Side-chain replacements in a minibinder against a Profftella Mth938-like protein

The target is an Mth938-like domain-containing protein from Profftella.

Target sequence: MELKKIINTKHQTIVAYTNYGVKFRNGIFYTKSFLVSPEIDPIFWSINKYNFLTKKDFIHISKFNPSVVILGTGNIQHFIHPKLTYILTQKNIGIECMNNQAACRTYNILVSDDIKAMLALILD

Starting minibinder sequence: MKIDLDRDLPFLPYDKENDRYYLLSEAAVPEGQGFSMKFLEMLQKILQKAGFDARIENYILYVRKV

Predicted structure:
Amino acid sequence: MELKKIINTKHQTIVAYTNYGVKFRNGIFYTKSFLVSPEIDPIFWSINKYNFLTKKDFIHISKFNPSVVILGTGNIQHFIHPKLTYILTQKNIGIECMNNQAACRTYNILVSDDIKAMLALILD
Amino acid sequence: MKIDLDRDLPFLPYDKENDRYYLLSEAAVPEGQGFSMKFLEMLQKILQKAGFDARIENYILYVRKV
């Protein structure tokens, strides 16, 4: 068995957040909304404002089966109505909403403690 | 991992009178817009591992530097 890259997706932590984008530990810079977890590379997410969220977005997120979703709603925290997120609650998947800077920091803390967290970050 | 409460968890308000940080759960706020108890419990464990005095009382997480 060849020595494969041991430092794969489990090192998807965020090293910088700005109003214009997010830089990951591997140096890649994202300017559009994304979903990420320790097991996946960032996935493009078409939502650019919190008020465009629908049940379909949370159904899609639920299919990754994280333990908790950290939702960054932009520069300030916005409330997301439980009618949109009930699929996560029904599957015992936590969801926590906060501003983007807090979301990035919280995501890093959770993954450092081996929690199966998913960061859903809305960038305008 | 070293955790700086102000840098890493900026959504934790600081109570200057009691010299502690706190986080309200959805059960502790009138509109139910707080954080889940599951999330508070995750943070409590992480912060305790990091050497903080972290405890949950009356659906509120309290954190103090030790």
């Amino acid at each position: 068995m060849e020595l494969k890259k041991i430092i794969n997706t489990k090192h998807q932590t965020i090293v910088a957040y700005t109003n214009y984008g997010v830089k990951f530990r591997n140096g890649i810079f994202y300017t559009k909304s994304f979903l990420v977890s320790p097991e996946i590379d960032p996935i493009f997410w078409s939502i650019n404002k919190y008020n465009f969220l629908t049940k379909k977005d949370f159904i899609h997120i639920s299919k990754f089966n994280p333990s908790v979703v950290i939702l960054g709603t932009g520069n300030i925290q916005h409330f997301i109505h439980p009618k949109l997120t009930y699929i996560l609650t029904q599957k015992n998947i936590g969801i926590e909403c906060m501003n983007n800077q807090a979301a990035c920091r919280t995501y890093n803390i959770l993954v450092s403690d081996d929690i199966k967290a998913m960061l859903a970050l809305i960038l305008d | 991992m070293k955790i700086d409460l102000d840098r890493d968890l900026p959504f934790l308000p600081y109570d200057k009178e009691n010299d502690r940080y706190y986080l309200l759960s959805e059960a502790a706020v009138p509109e139910g817009q707080g954080f889940s108890m599951k999330f508070l419990e995750m943070l409590q464990k992480i912060l305790q591992k990091a050497g903080f005095d972290a405890r949950i009382e009356n659906y509120i997480l309290y954190v103090r530097k030790v």

All structures and binding outcomes described here are computed predictions, not measurements.

The first design, Asp8→Tyr/Phe35→Ala, is predicted to destabilize the complex. In the starting binder, the initial baseline, loop residue Asp8 forms a salt bridge with target Arg105, and Phe35, also in a loop, lies against target Glu96. Tyrosine lacks the charge and alanine the ring, so either could matter, but the variant has no reliable pose to inspect.

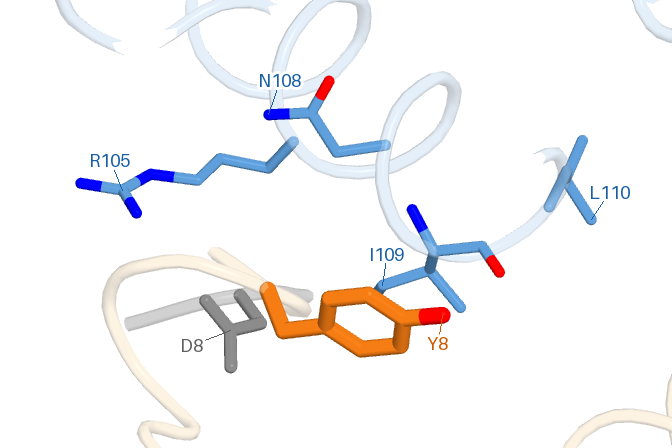
Asp8→Tyr laid onto the earlier pose near target Arg105 and Ile109, with the old side chain gray, the new one orange and target residues blue. Each close-up shows one of several predicted models, with close polar atoms joined by dashes; some don't hold up in repeat predictions, and the text doesn't count them.

Glu41→Lys, in the binder's first helix, is predicted to stabilize the complex and becomes the baseline. Neither side chain keeps steady contact with the target, but the pose shifts and binder Ile3 meets target Ile109. The charge reversal presumably acts indirectly.

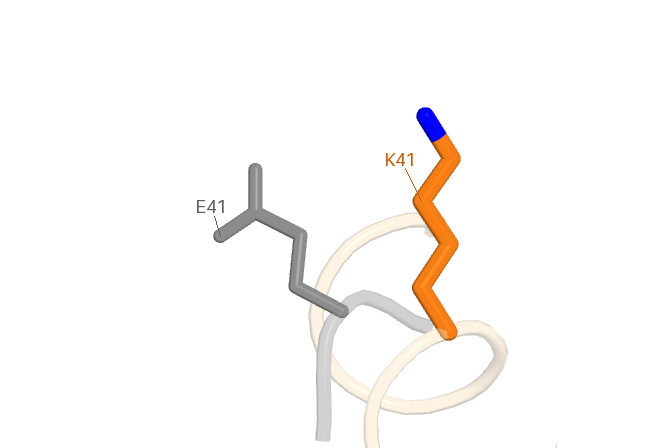
Glu41→Lys, with no target residue close enough to be drawn.

With Asp6→Glu/Glu26→Lys, further stabilization is predicted, and both replacements are carried forward. Neither loop position engages the target before or after. As the pose shifts, binder Arg7 gains a backbone hydrogen bond to target Arg105, while binder Phe11 and Ile46 settle against target Ala102 and Ile115, respectively. Binder Leu23, Phe39 and Leu43 give up contacts. Neither replacement can be credited individually.

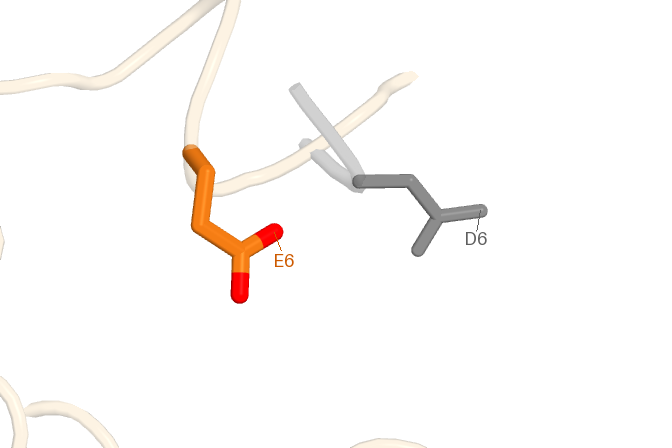
Asp6→Glu, with the old binder laid onto the new pose and no target residue near enough to show.

Asp8→Arg/Lys49→Leu is predicted to destabilize the complex severely. The baseline's salt bridges from Asp8 to target Arg105 and from helical Lys49 to target Asp113 both disappear. In the shifted pose, Arg8 lies against target Ile7 and Leu49 has no lasting partner. Lost charge complementarity is a likely cause, since arginine would repel Arg105 and leucine cannot pair with a carboxylate.

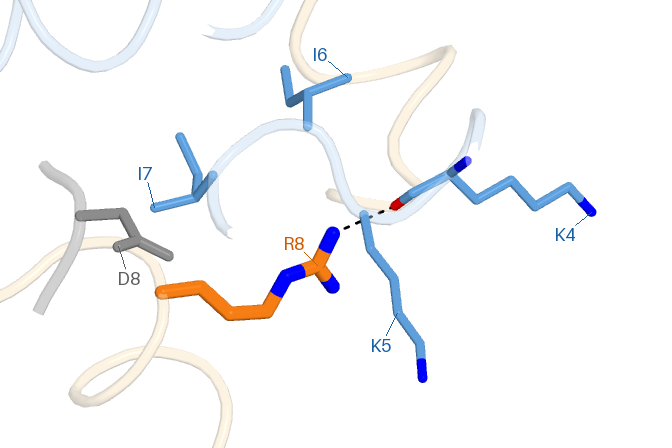
Arg8 of the Asp8→Arg replacement near target Lys4, Lys5, Ile6 and Ile7, with the old binder laid onto the new pose.

For Asp8→His/Ile46→His, the prediction is a large destabilization, and no dependable pose emerges. In the baseline, Ile46 projects from the helix onto target Ile109, Leu110, Asp113 and Ile115. A polar imidazole probably suits this mostly aliphatic patch poorly, and histidine at position 8 cannot supply the negative charge that pairs with target Arg105.

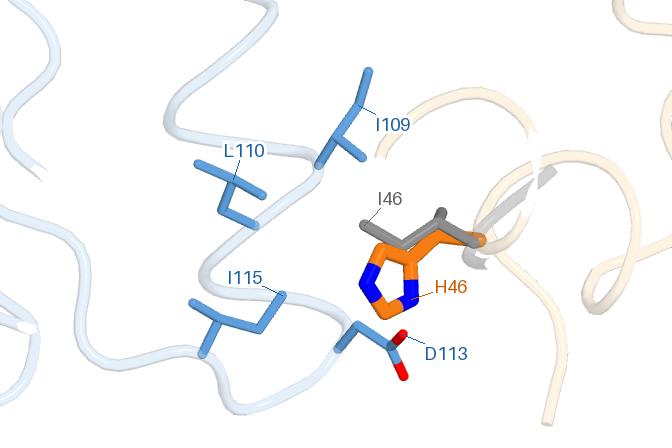
Ile46→His beside target Ile109, Leu110, Asp113 and Ile115.

Leu9→Val/Phe35→Asp is predicted to be strongly destabilizing, with the binder adopting a different pose. Loop residue Leu9 rests on target Ile109, a contact that the shorter valine does not keep. Phe35 covers target Glu96 and Met98, whereas Asp35 only grazes Glu96. Exchanging a ring for a carboxylate plausibly both removes nonpolar surface and introduces repulsion.

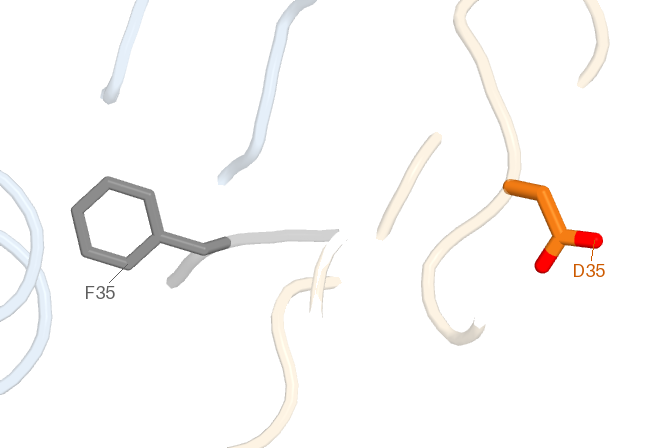
Phe35→Asp, with the old binder laid onto the new pose and no target residue within drawing range.

Asp8→Ala/Phe39→Tyr is expected to destabilize the complex markedly and cannot be placed with confidence. Alanine removes the partner of target Arg105. Phe39, on the helix, sits against target Glu96 and Thr106, where an added hydroxyl may be hard to accommodate, although the loss of Asp8 could account for the result alone.

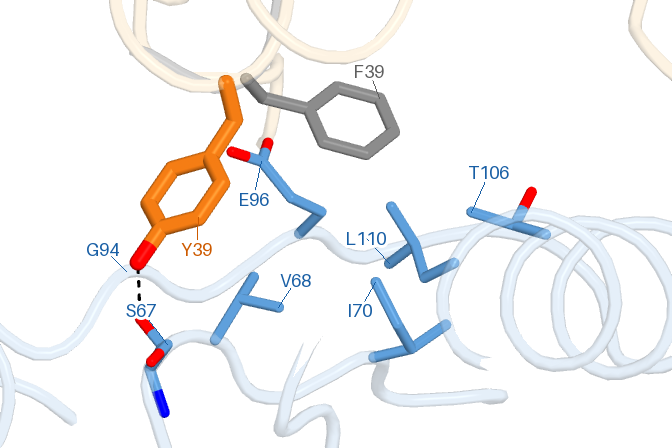
Phe39→Tyr among target Val68, Ile70, Glu96, Thr106 and Leu110.

Substantial destabilization is predicted for Phe11→Ile/Gln33→Ile, both in loops. Phe11 lies on target Met98 and Ala102, while the smaller Ile11 only brushes Asn99 and Ala102. Position 33 trades its contact with target Phe79 for a glancing one with Gln77. Binder Met1 and Ile46 also part from target Ser112 and Ile115, respectively, suggesting that the loosening spreads.

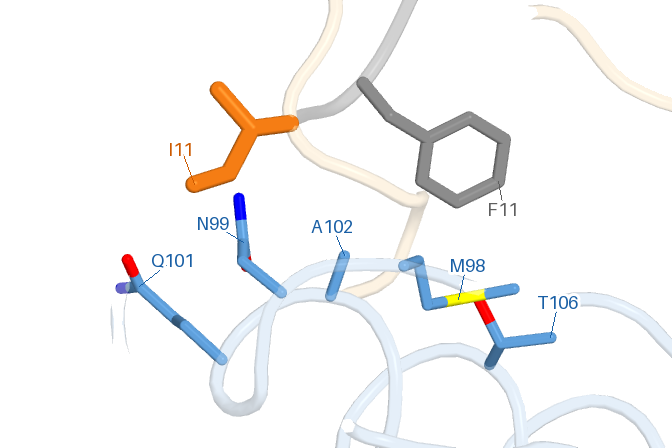
Phe11→Ile near target Met98, Asn99 and Ala102.

Phe11→Ile alone is predicted to destabilize the complex. The pose shifts and Ile11 holds no steady contact, so on this baseline the branched side chain apparently cannot replace the ring against target Met98 and Ala102. The loss is smaller than in the preceding design, implying that Gln33→Ile adds a cost there.

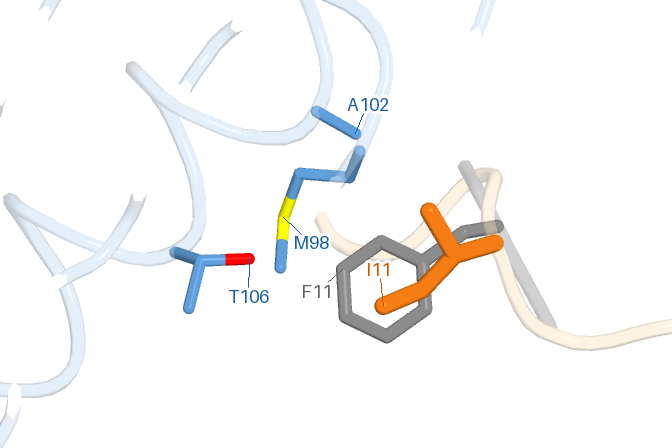
Phe11→Ile beside target Met98, Ala102 and Thr106.

Asp8→Asn/Ile46→Met greatly destabilizes the predicted complex, which takes a different pose. Met46 reaches the same target residues as isoleucine, but Asn8 loses both Arg105 and Ile109 on the target. Because asparagine resembles aspartate without its charge, this points toward the salt bridge, though methionine may also fit less well.

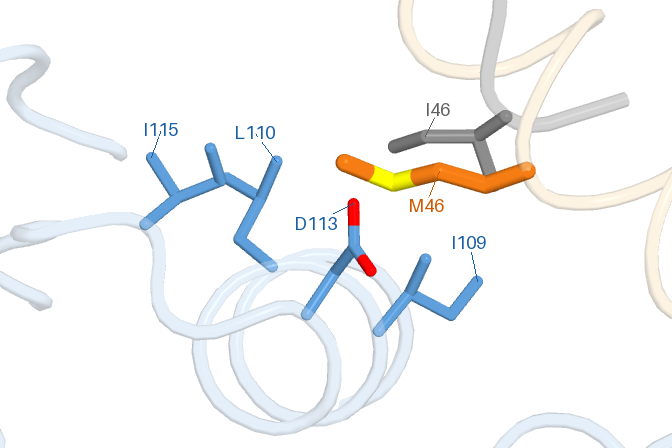
Ile46→Met against target Ile109, Leu110, Asp113 and Ile115.

Phe35→Trp/Lys38→Arg is predicted to destabilize the complex considerably. Trp35 retains the contacts with target Glu96 and Met98. On the helix, Arg38 keeps lysine's hydrogen bond to the backbone of target Asn92 and adds one to that of Ser67. These contacts do not explain the loss, although both new side chains are bulkier.

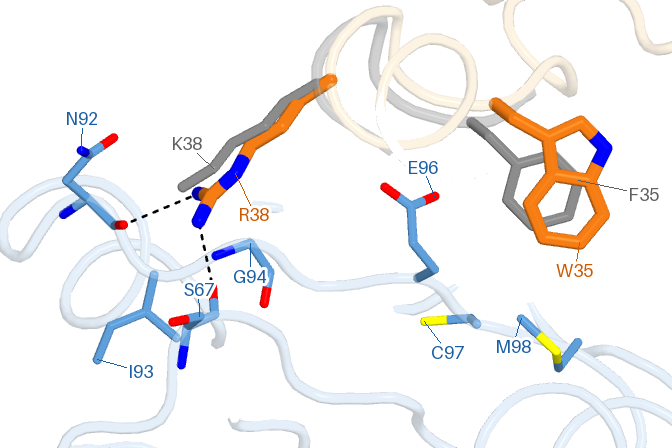
Phe35→Trp/Lys38→Arg near target Ser67, Asn92, Glu96 and Met98.

The predicted effect of Ile46→Leu is a large destabilization. Leucine keeps target Ile109 and Asp113 but loses Leu110 and Ile115. The pose shifts, bringing binder Leu23 and Phe39 into new contacts while undoing the hydrogen bond of Arg7 and the packing of Phe11 on target Ala102. Since the two residues are isomers, this patch seems to select for shape as well as hydrophobicity.

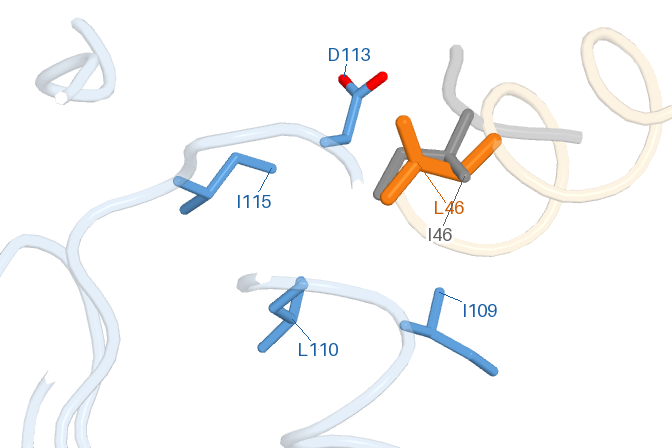
Ile46→Leu beside target Ile109, Leu110, Asp113 and Ile115.

Met42→Trp, on the helix, is predicted to destabilize the complex. Methionine touches target Leu110 and Ile115, whereas tryptophan spans Ser67, Val68 and Ile115. Binder Phe39 picks up target Leu110, and binder Ile46 loses target Ile115. The indole may be too large for the site.

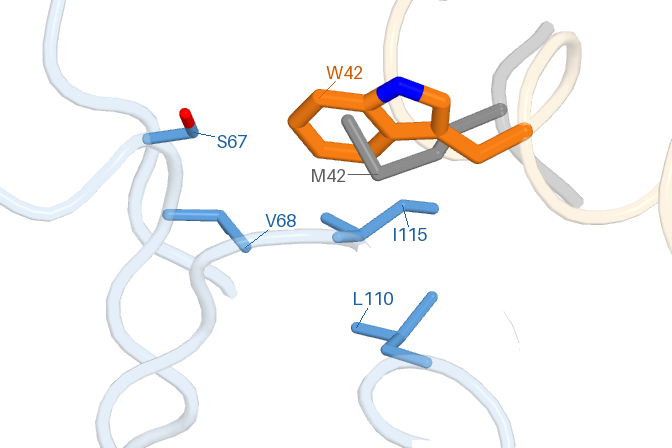
Met42→Trp among target Ser67, Val68, Leu110 and Ile115.

Met42→Phe is predicted to stabilize the complex and enters the baseline. Phenylalanine reaches target Ser67, Val68 and Ile115, with the same changes at binder Phe39 and Ile46 that tryptophan causes. Binder Lys38 also comes to rest on target Ser67, while Arg7 loses its hydrogen bond. Contacts alone hardly distinguish the two aromatics, but the smaller, wholly nonpolar ring plausibly fills the site without crowding it.

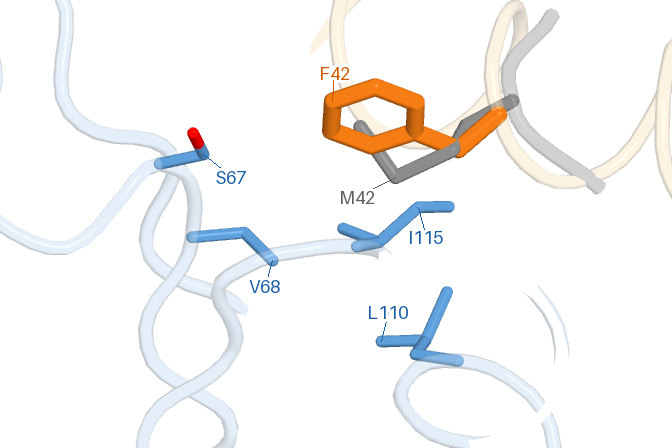
Met42→Phe among target Ser67, Val68, Leu110 and Ile115.

Phe11→Ile/Glu31→Pro has a stabilizing predicted effect, and the pair is retained. Ile11 keeps target Met98 but not Ala102, and loop position 31 stays clear of the target. The hydrogen bond from binder Arg7 to target Arg105 returns, as does the contact of binder Ile46 with target Ile115. Phe11→Ile alone was unfavorable earlier, so its effect may depend on Phe42 or on proline stiffening the loop, or the gain may come from Pro31 itself.

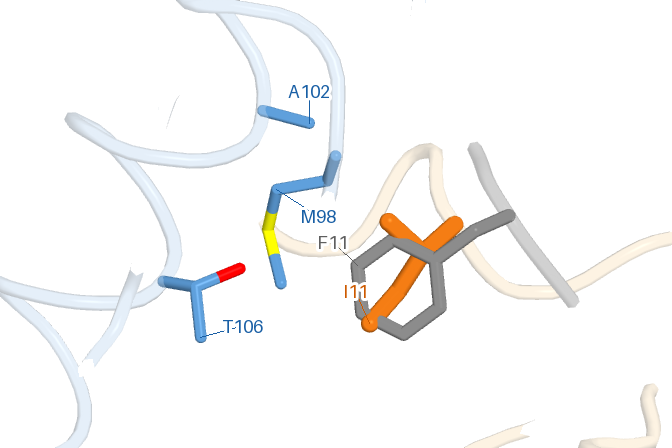
Phe11→Ile near target Met98, Ala102 and Thr106.

Tyr59→His is predicted to destabilize the complex sharply. This loop position has no steady target contact with either side chain, yet the pose changes. Direct contacts offer no explanation, and the tyrosine may instead support the binder's own fold.

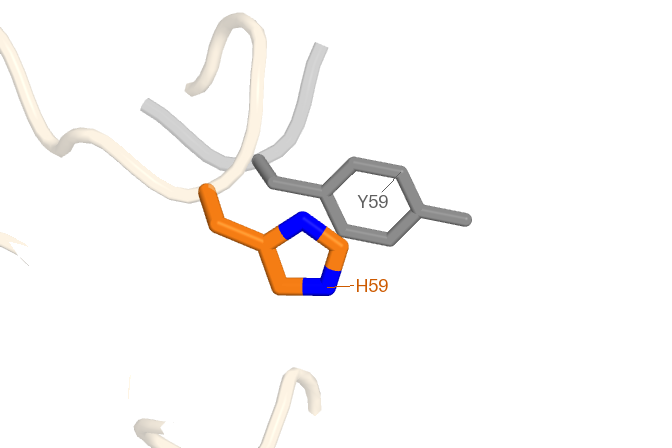
Tyr59→His, with the old binder laid onto the new pose and no target residue close enough to appear.

For Arg7→Lys/Leu9→Ala, pronounced destabilization is predicted. Arg7 makes a backbone hydrogen bond to target Arg105 despite their like charges, whereas Lys7 only skims target Val15 and Arg25. Position 9 moves from target Ile109 to Arg105. Although new contacts form in the shifted pose, the Asp8 salt bridge breaks, and binder Pro10 and Ile11 leave target Ala102 and Met98. The loop appears to engage as a unit.

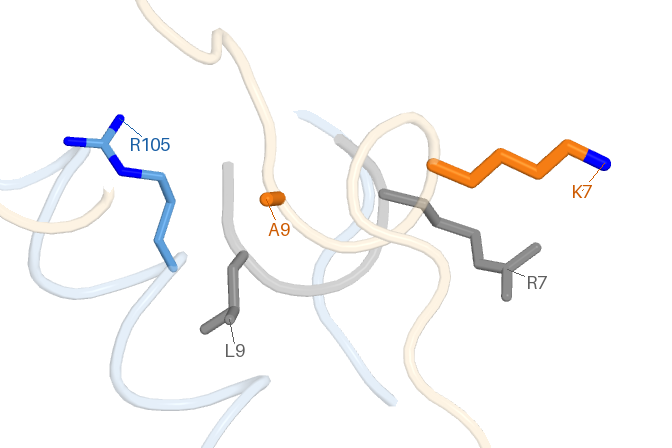
Arg7→Lys/Leu9→Ala near target Arg105, with the old binder laid onto the new pose.

Met37→Glu/Val66→Ile leaves the predicted stability essentially unchanged and is not adopted. Neither position 37 on the helix nor position 66 at the C-terminus engages the target before or after, consistent with the neutral result.

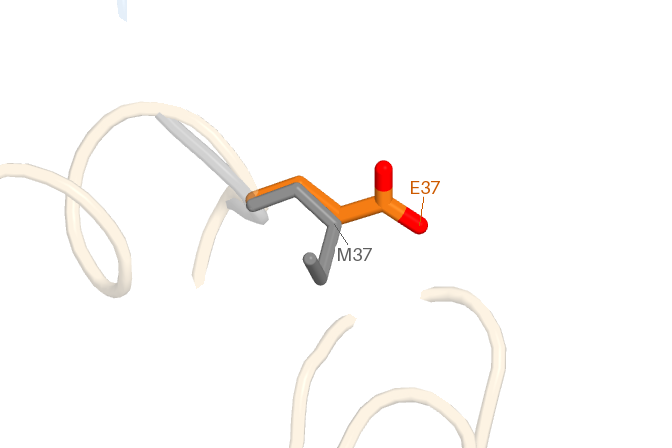
Met37→Glu, with no target residue near enough to be drawn.

Phe42→Met/Lys49→Val is predicted to destabilize the complex heavily. Methionine returns to target Leu110 and Ile115, giving up Ser67 and Val68, and valine cannot form the salt bridge with target Asp113. The pose shifts, and binder Leu12 and Leu23 take over from Arg7 and Asp8 at target Arg105. Reversing a favorable replacement and removing a charge pair may both contribute.

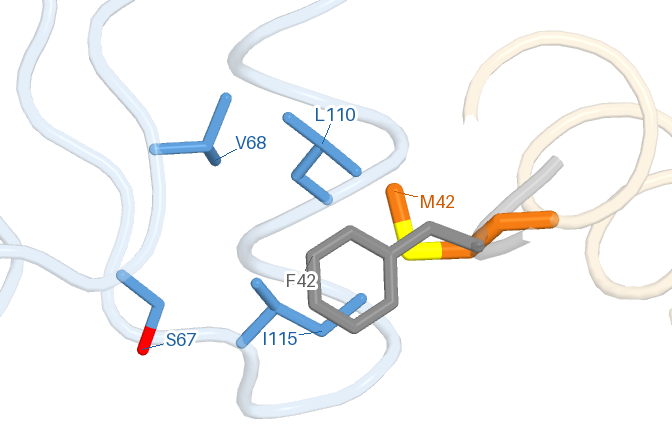
Phe42→Met among target Ser67, Val68, Leu110 and Ile115.

The best design overall carries Asp6→Glu/Phe11→Ile/Glu26→Lys/Glu31→Pro/Glu41→Lys/Met42→Phe. It is predicted to form a far more stable complex than the starting binder, and its interface is modelled with confidence.

Final minibinder sequence: MKIDLERDLPILPYDKENDRYYLLSKAAVPPGQGFSMKFLKFLQKILQKAGFDARIENYILYVRKV

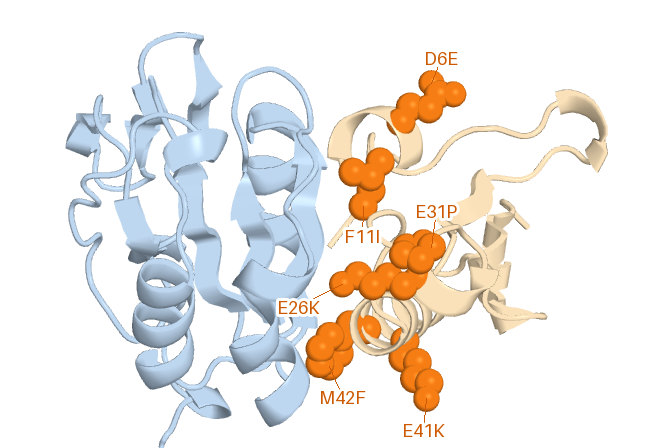
The whole final complex, with the target pale blue, the binder pale orange and the side chains that differ from the start as orange spheres.

The predictions favor a binder whose helix presents well-fitted nonpolar side chains. Phe39 covers target Ile70, Glu96, Thr106 and Leu110, Phe42 lies on Ser67, Val68 and Ile115, and Ile46 meets Ile109, Leu110, Asp113 and Ile115. Single replacements give the clearest evidence, favoring phenylalanine over methionine or tryptophan at position 42 and isoleucine over leucine at position 46.

Around this core, the predictions favor an acidic residue at binder position 8 for target Arg105 and a basic one at position 49 for target Asp113. Every design removing either charge fares worse, although each also carries another replacement. Binder Arg7 hydrogen-bonds to target Arg105, while Leu9, Pro10 and Ile11 supply nonpolar contact with target Ile109, Ala102 and Met98, respectively, the preference at position 11 apparently depending on context. Binder Phe35 and Ser36 hold target Glu96 by packing and hydrogen bonding, and Lys38 bonds to the target backbone at Ser67 and Asn92.

Paired replacements caution against shortening Leu9, exchanging Phe35, and adding polarity at positions 39 or 46. Positions away from the interface also count: the favored binder has lysines at 26 and 41 and proline at 31, and it keeps Tyr59, where histidine is predicted to be strongly destabilizing.